The binder covered a helical surface of a bacterial HEPN domain-containing protein, where glutamates, aspartates and a run of lysines lay among nonpolar side chains. It was an antibody Fv, varied here in a ranked series of mutants. All structures and binding effects described are model predictions, and none was measured experimentally.

Target sequence: MKNEFLAKATENISAAELLFDNELYNASANRAYYAAFHAAIAALAAIGVETEAISHPAAQSQFNAELIHRRKIYPSRLKSYLSHLQEERNTADYKRDSVSKKVASRQLKKAKDFVETIVQEIEK

Starting binder: VH: QITLKESGPTLVKPTQTLTLTCTFSGFSLSISQIGVSWIRQPPGKALEWLASINSRDIKSYNPSLKSRLTVTKDTSKNQVVLTMTNMDPVDTATYYCARVLMRILGYWGQGTLVTVSS VL: DIQMTQSPSSLSTSVGDRVTITCRASQDIYINLAWYQQKPGKAPKLLIYDADSLRSGVASRFSGSGSGTDFTFTISSLQPEDVATYFCQQYRPSQFTFGQGTKLEIK

Predicted complex (target, then binder):
């Protein structure tokens, strides 16, 4: 579970970077969110939390509650990352407005920070 | 913990081929988008990227040196090997291997000084 | 081929001072820039990536800014342990290139 979702997270970062480099900003923002989502599942799996039935809201809630607040394993700067990434994924997928280059870049930076931080902690 | 260590000859004669091995632990090239890069630093000079290889055997080379470089991996041994042909005194440098993930070089080996002289 | 030019090449200042180092790319690299610290006889240590993202475990006195071709690295209050050479590095997709470095010393 942990390793499989960590591999999915890093693959999605690579996909988001490729899409960004090709100016496909909606698709890039979509992949950036899923990279962070899969990293959160990997981080929860690392402490034994069952992830197979976890919905998007549950993964965010459990990551914040279990890993940031209760156990203090991850820094508080990550608390809003999943929700902010999801908001721009929703813009990319469902709204009339397209994700701009600047917005896609900020989302990619957040996703990379989120994934890097989780990878560093898991590799301890 | 993640560690990388460079090994190989410290003295090479001009025209010879240099072979360096990066042995690493704490990560694997079998599962993810992780890679290893080779970088050198001539004494008192800037760092110069040489080559990279990732878990999917995708290789990249510094264009100015590409004809002289070969990078390979042995995933089961946690090793990456750099071969550089036709060595010259200007190639005297400390050679590093580093882990690359998400295009950043977060973990470096200690480096090995390779001197090229007659 | 993207060239990275750092300024200044060396800098001598006092403990507690604000330090600013700049890096200029010959082409637009957007935010694909990292900053490294290198102490004598040691490998580089990554401090900042994506122009302004501080790596976990790096002191908050270090910061970065910029996009496009002009980038700035700042130490808000210089500490004795910050004596080192600092490098920028670009990683826009095809290859890595490094700045020539800035040697930082204390008066």
């Amino acid at each position: 579970m942990k390793n499989e979702f960590l591999a999915k997270a890093t693959e999605n970062i690579s996909a988001a970077e490729l899409l960004f480099d090709n100016e496909l900003y909606n698709a890039s923002a979509n992949r950036a969110y899923y990279a962070a989502f899969h990293a959160a599942i990997a981080a929860l799996a690392a402490i034994g939390v069952e992830t197979e039935a976890i919905s998007h809201p549950a993964a965010q809630s459990q990551f914040n509650a279990e890993l940031i607040h209760r156990r203090k394993i991850y820094p508080s700067r990550l608390k809003s990352y999943l929700s902010h990434l999801q908001e721009e994924r929703n813009t990319a997928d469902y709204k009339r407005d397209s994700v701009s280059k600047k917005v896609a870049s900020r989302q990619l930076k957040k996703a990379k920070d989120f994934v890097e931080t989780i990878v560093q902690e898991i590799e301890k | 913990q993640i560690t990388l260590k460079e090994s190989g000859p410290t003295l090479v004669k001009p025209t010879q081929t240099l072979t360096l091995t990066c042995t690493f632990s704490g990560f694997s090239l079998s599962i993810s988008q992780i890679g290893v890069s080779w970088i050198r630093q001539p004494p008192g000079k800037a760092l110069e990227w040489l080559a990279s290889i990732n878990s999917r055997d995708i290789k990249s080379y510094n264009p100015s040196l590409k004809s002289r470089l070969t990078v390979t991996k042995d995933t089961s041994k946690n090793q990456v090997v750099l071969t550089m042909t036709n060595m010259d005194p200007v190639d005297t440098a400390t050679y590093y291997c580093a882990r690359v993930l998400m295009r950043i070089l977060g973990y470096w080996g200690q480096g090995t000084l390779v001197t090229v002289s007659s | 081929d993207i060239q990275m030019t750092q300024s200044p090449s060396s800098l001598s200042t006092s403990v507690g001072d604000r330090v600013t180092i700049t890096c200029r790319a010959s082409q637009d690299i957007y935010i694909n820039l990292a900053w490294y610290q290198q102490k004598p006889g040691k490998a580089p240590k990554l401090l900042i990536y994506d122009a302004d993202s501080l790596r976990s475990g790096v002191a908050s006195r270090f910061s970065g800014s910029g996009s496009g071709t002009d980038f700035t690295f700042t130490i808000s209050s210089l500490q004795p342990e910050d004596v080192a050479t600092y490098f920028c590095q670009q990683y826009r997709p095809s290859q890595f290139t490094f700045g020539q470095g800035t040697k930082l010393e204390i008066k």

Numbering is sequential along each chain and follows no antibody scheme. Binder residues are marked heavy or light, and unmarked residues belong to the target.

At the start, heavy L101 and heavy M102 in CDR-H3 lay against a patch that included T10, I13, V115 and V119, while heavy R99 paired with E123 and heavy R103 with E17 and D21. Light Y30 and light I31 covered the stretch around F20, S105 and K109. Light D50, light D52 and light R55 formed salt bridges with K112, K109 and E116, respectively.

## Mutant 1: light I31F

The bottom line on light I31F was greatly improved predicted binding. In CDR-L1, the isoleucine had rested on K109 alone, whereas the phenylalanine reached S105, L108 and K109, probably covering this helix face more fully. Light Y30 lost its contacts with S105, and the heavy chain gained hydrogen bonds to T10, S14 and K112. This mutant became the running best.

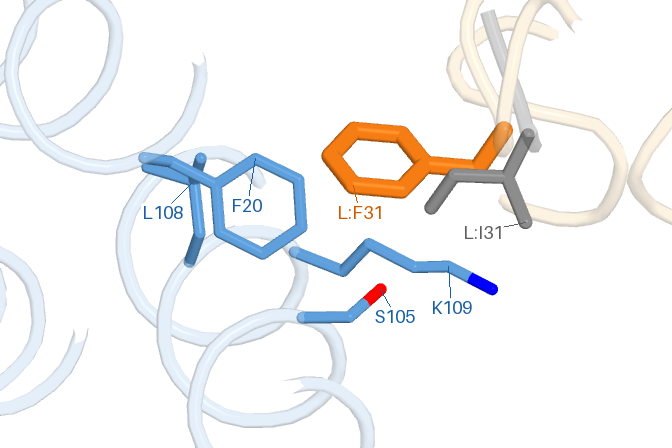
Light I31F beside F20, S105, L108 and K109, with the old side chain gray, the new one orange and target residues blue. The close-ups each come from a single predicted structure, whose polar contacts are dashed; the discussion ignores those that don't recur across predictions.

## Mutant 2: heavy M102D

The heavy M102D variant was predicted to engage the target far less strongly than the running best did. The methionine had nestled against I13, K112, V115 and E116, its backbone hydrogen-bonded to K112. With aspartate, the binder could not be placed reliably. A short, charged group plausibly suited neither the nonpolar patch nor the acidic E116, and methionine was kept.

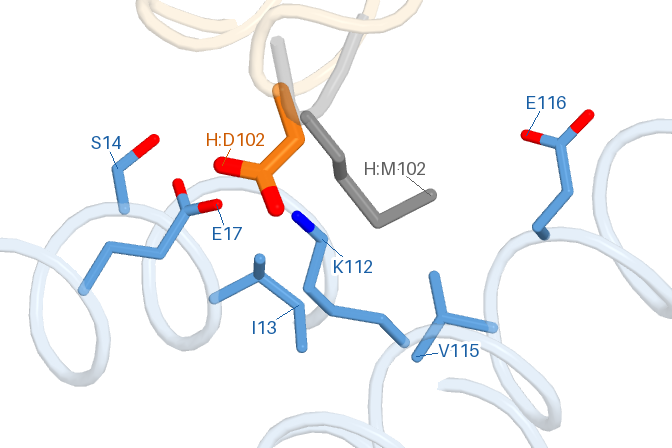
Heavy M102D, overlaid on the earlier design's pose, with I13, S14, E17, K112, V115 and E116.

## Mutant 3: heavy L101K

Carrying heavy L101K, the binder was expected to attach much less firmly. The lysine kept the leucine's contacts with T10 and V119 and even added a salt bridge to E123. However, light Y49 lost its hold on D113, and heavy S32 its backbone hydrogen bond to T10. The cost of placing a charge against nonpolar surface may have outweighed the new ion pair. Leucine stayed.

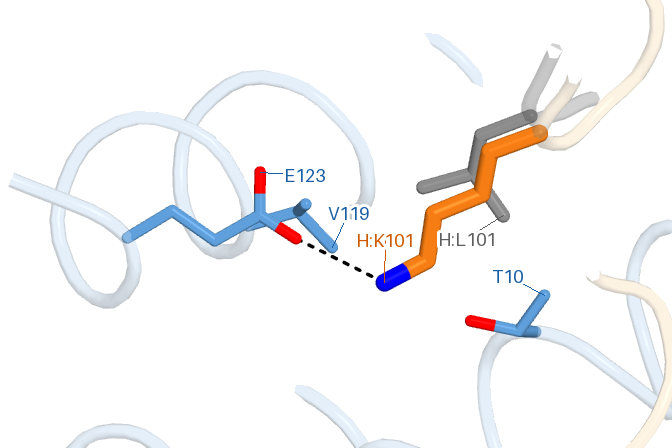
Heavy L101K with T10, V119 and E123.

## Mutant 4: heavy R103H/light D52K

Heavy R103H/light D52K yielded a far looser binder in the model. The histidine replaced the arginine's salt bridges to E17 and D21 with a hydrogen bond to E17. In CDR-L2, light K52 put a positive charge beside K109, where the aspartate had formed a salt bridge. Both substitutions appeared to spoil the charge match, but their shares could not be separated, and neither was kept.

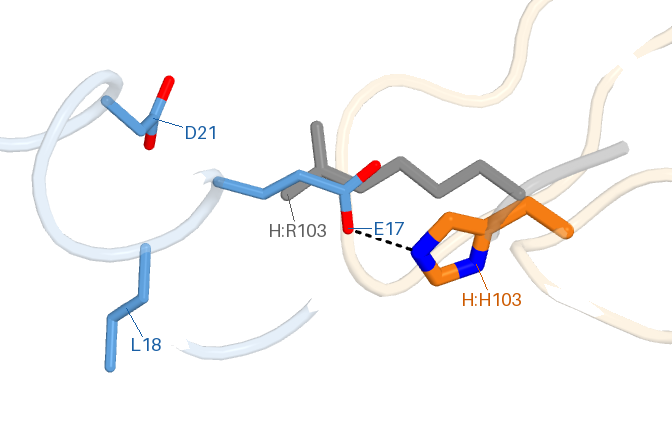
Heavy R103H with E17, L18 and D21.

## Mutant 5: light F31N

For light F31N, the computed verdict was poorer binding. The asparagine only grazed S105 and K109 and did not reach L108, all of which the ring had covered. Light Y30 regained contact with S105, evidently without making up the difference. Together with the isoleucine comparison, this suggested that the site rewarded a broad nonpolar side chain, and phenylalanine remained.

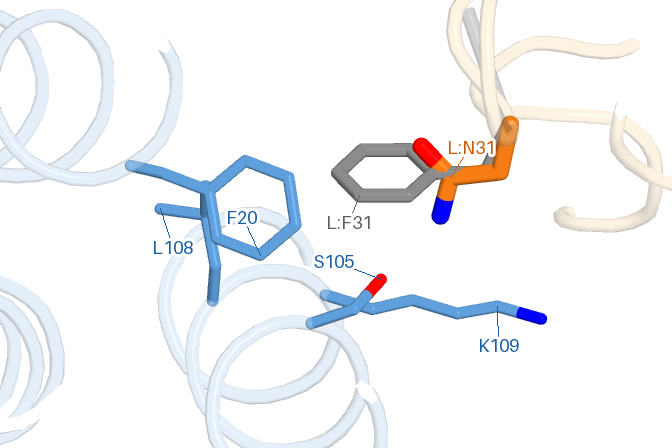
Light F31N with F20, S105, L108 and K109.

## Mutant 6: heavy I31S/heavy I104L

The heavy I31S/heavy I104L variant engaged the target more strongly than the running best, as modelled. Heavy S31 in CDR-H1 brushed A7, where the isoleucine had made no lasting contact. Heavy L104 in CDR-H3 skimmed E116 as well as K112, and heavy S32 lost its backbone hydrogen bond to T10. These marginal changes did not explain the gain. Both substitutions were carried forward in the new running best.

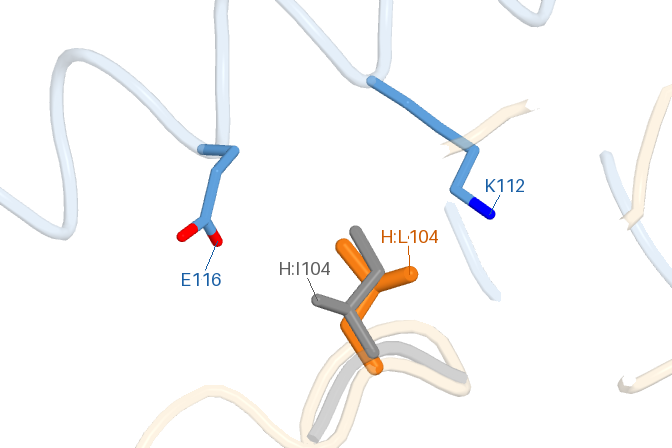
Heavy I104L with K112 and E116.

## Mutant 7: heavy L101Y/light D50Y

With heavy L101Y/light D50Y, the binder was predicted to hold on much less firmly. Heavy Y101 met T10 and V119 as the leucine had. Light Y50 spread over K109, K112 and D113 but gave up the aspartate's salt bridge to K112, and heavy M102 lost its backbone hydrogen bond to that lysine. Lost charge pairing or crowding by either ring could have been responsible. The pair was dropped.

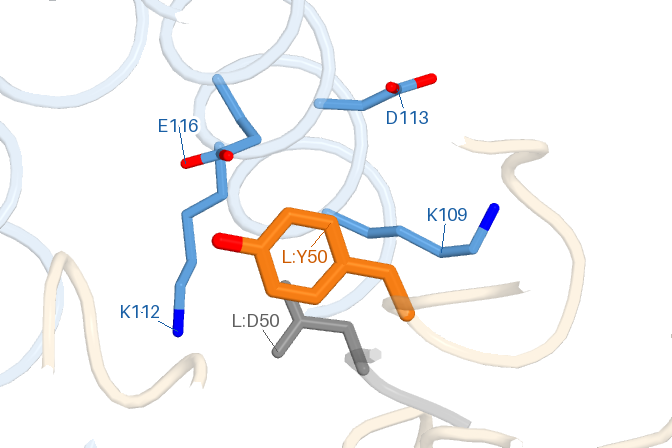
Light D50Y with K109, K112, D113 and E116.

## Mutant 8: heavy R103L/heavy L104F

Heavy R103L/heavy L104F gave a binder computed to be about equivalent to the running best. Heavy L103 still leaned on E17 but could not form the arginine's salt bridges, while heavy F104 made fuller contact with E116 than the leucine had. Light R92 picked up a salt bridge to D21. These gains may have offset the loss, so the arginine seemed replaceable in this setting. The running best was unchanged.

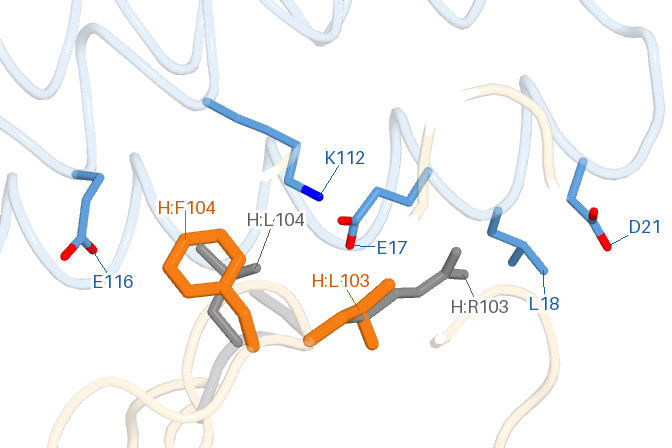
Heavy R103L/heavy L104F with E17, L18, D21, K112 and E116.

## Mutant 9: heavy R103Y/light D28W

The upshot of heavy R103Y/light D28W was much poorer predicted binding. The arginine had paired with E17 and D21, and light D28 in CDR-L1 with K101. No dependable bound structure emerged, leaving the new contacts unknown. Exchanging charge pairs for bulky rings in both chains was a plausible cause, though neither substitution could be blamed alone. Both were discarded.

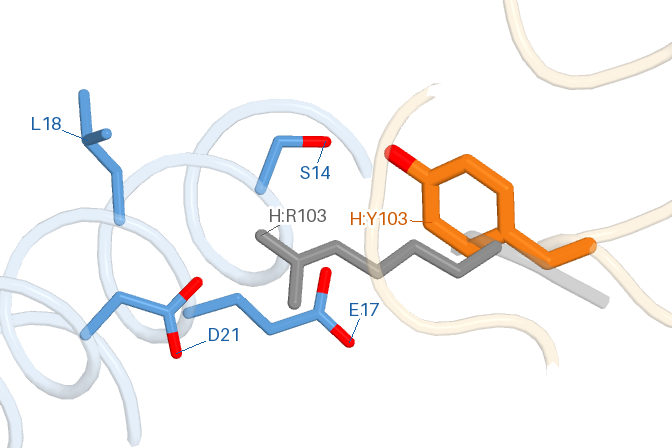
Heavy R103Y with S14, E17, L18 and D21.

## Mutant 10: heavy I58G

In the model, the heavy I58G variant engaged the target about as strongly as the running best did. Neither isoleucine nor glycine at this CDR-H2 position stayed in touch with the target, which probably explained why removing the side chain mattered so little. The substitution was not adopted.

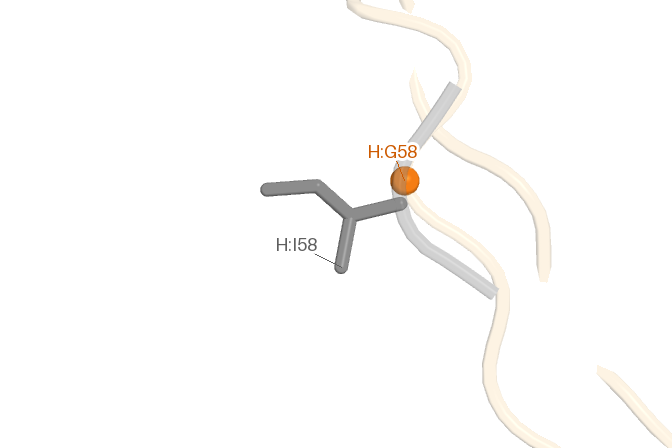
Heavy I58G, with no target residue near enough to be drawn.

## Mutant 11: light D52Q

Carrying light D52Q, the binder was expected to attach with roughly equal firmness. The glutamine lost the salt bridge to K109 and only brushed that lysine, while light D50 settled against it. The ion pair therefore looked dispensable, although tolerance of a neutral residue did not imply tolerance of the lysine tried earlier. Aspartate was retained.

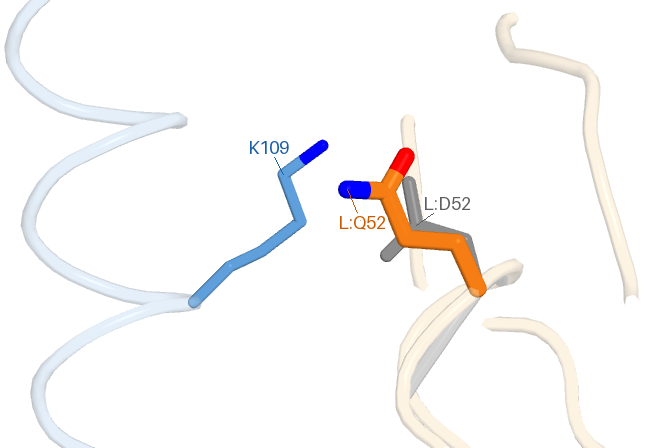
Light D52Q with K109.

## Mutant 12: heavy R99N

Heavy R99N, applied to the running best, yielded a binder predicted to be looser. The arginine at the base of CDR-H3 had formed a salt bridge with E123, whereas the shorter, neutral asparagine made no persistent target contact. Both reach and positive charge were likely useful at this edge of the site, and arginine stayed.

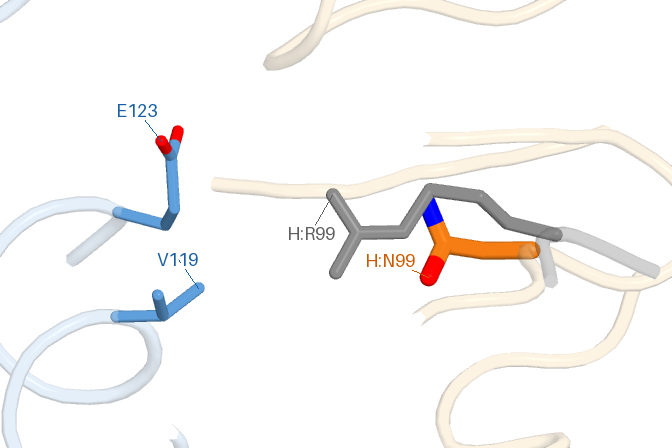
Heavy R99N with V119 and E123.

## Mutant 13: light Y30D

The bottom line on light Y30D was improved computed binding. The tyrosine had lain against F20 and K101. The aspartate kept the contact with F20 and formed a salt bridge with K101, which light D28 also engaged. That attraction apparently outweighed the like charge of nearby D21. This mutant became the running best.

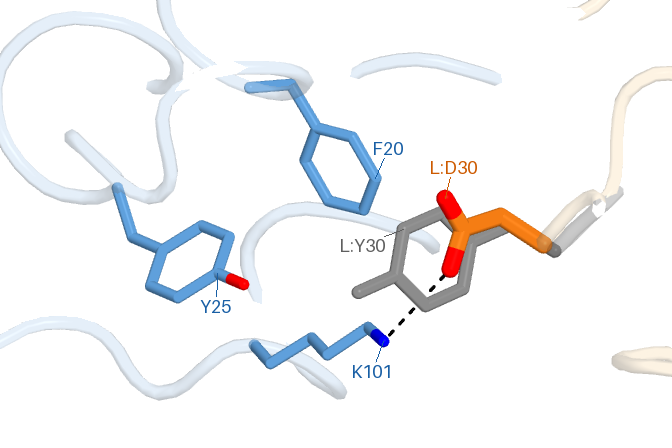
Light Y30D with F20, Y25 and K101.

## Mutant 14: light Y49F

The light Y49F variant was modelled as engaging the target about as strongly as the running best. This framework tyrosine had rested on D113 and E116 and hydrogen-bonded to D113. Phenylalanine lost the bond but kept both packing contacts and added K112, suggesting that the hydroxyl contributed little on balance. Tyrosine was kept.

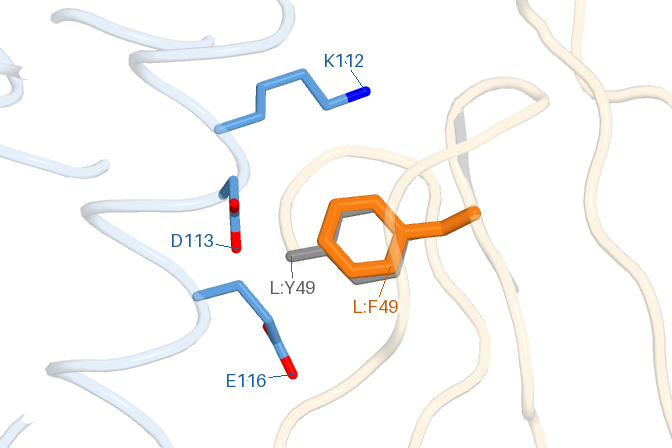
Light Y49F with K112, D113 and E116.

## Mutant 15: heavy M102R

Bearing heavy M102R, the binder was predicted to attach far less firmly. The methionine had sat against I13, V115 and E116, and the arginine mutant gave no trustworthy binding geometry. Since charges of both signs fared badly here, the likeliest reading was that this patch needed a nonpolar side chain despite its acidic neighbours. Methionine remained.

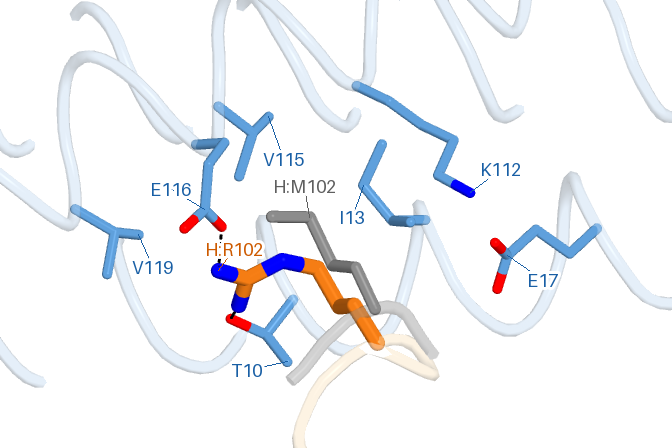
Heavy M102R with T10, I13, E17, K112, V115, E116 and V119.

## The overall best and the target's preferences

The overall best was mutant 13, which combined heavy I31S/heavy I104L with light Y30D/light I31F. It was predicted to bind far better than the starting design, and its interface was modelled with confidence.

Final binder: VH: QITLKESGPTLVKPTQTLTLTCTFSGFSLSSSQIGVSWIRQPPGKALEWLASINSRDIKSYNPSLKSRLTVTKDTSKNQVVLTMTNMDPVDTATYYCARVLMRLLGYWGQGTLVTVSS VL: DIQMTQSPSSLSTSVGDRVTITCRASQDIDFNLAWYQQKPGKAPKLLIYDADSLRSGVASRFSGSGSGTDFTFTISSLQPEDVATYFCQQYRPSQFTFGQGTKLEIK

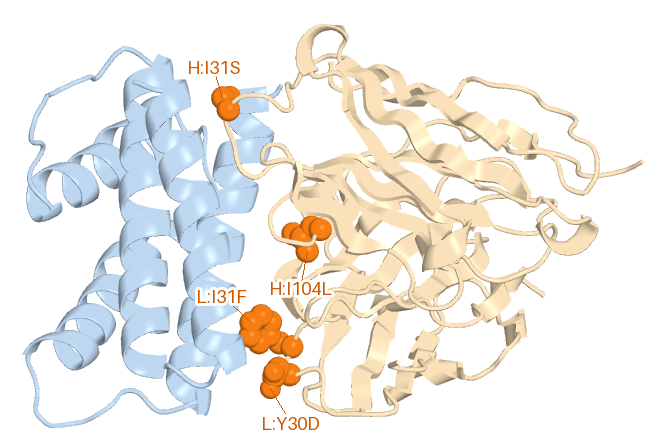
The whole final complex, with the target pale blue, the binder pale orange and side chains that differ from the start as orange spheres.

The predictions favored nonpolar side chains at three positions: heavy M102 against I13 and V115, heavy L101 against T10 and V119, and the aromatic light F31 across F20, S105, L108 and K109. Around these they favored complementary charges, most clearly heavy R99 for E123 and light D30 for K101. Light D50 with K112, light D28 with K101 and heavy R103 with E17 and D21 looked sensible to keep, but they were changed only in paired substitutions, and heavy R103L was tolerated alongside heavy L104F. Heavy S31 and heavy L104 were supported only as a pair.

Heavy I58G, light D52Q and light Y49F each left predicted binding about the same, marking room for variation. The predictions argued against charges at heavy positions 101 and 102, even where a salt bridge resulted, and against short polar residues at light position 31 or heavy position 99. Less certainly, they disfavored a positive charge beside K109 and bulky rings in place of the charged partners of K112, K101, E17 and D21.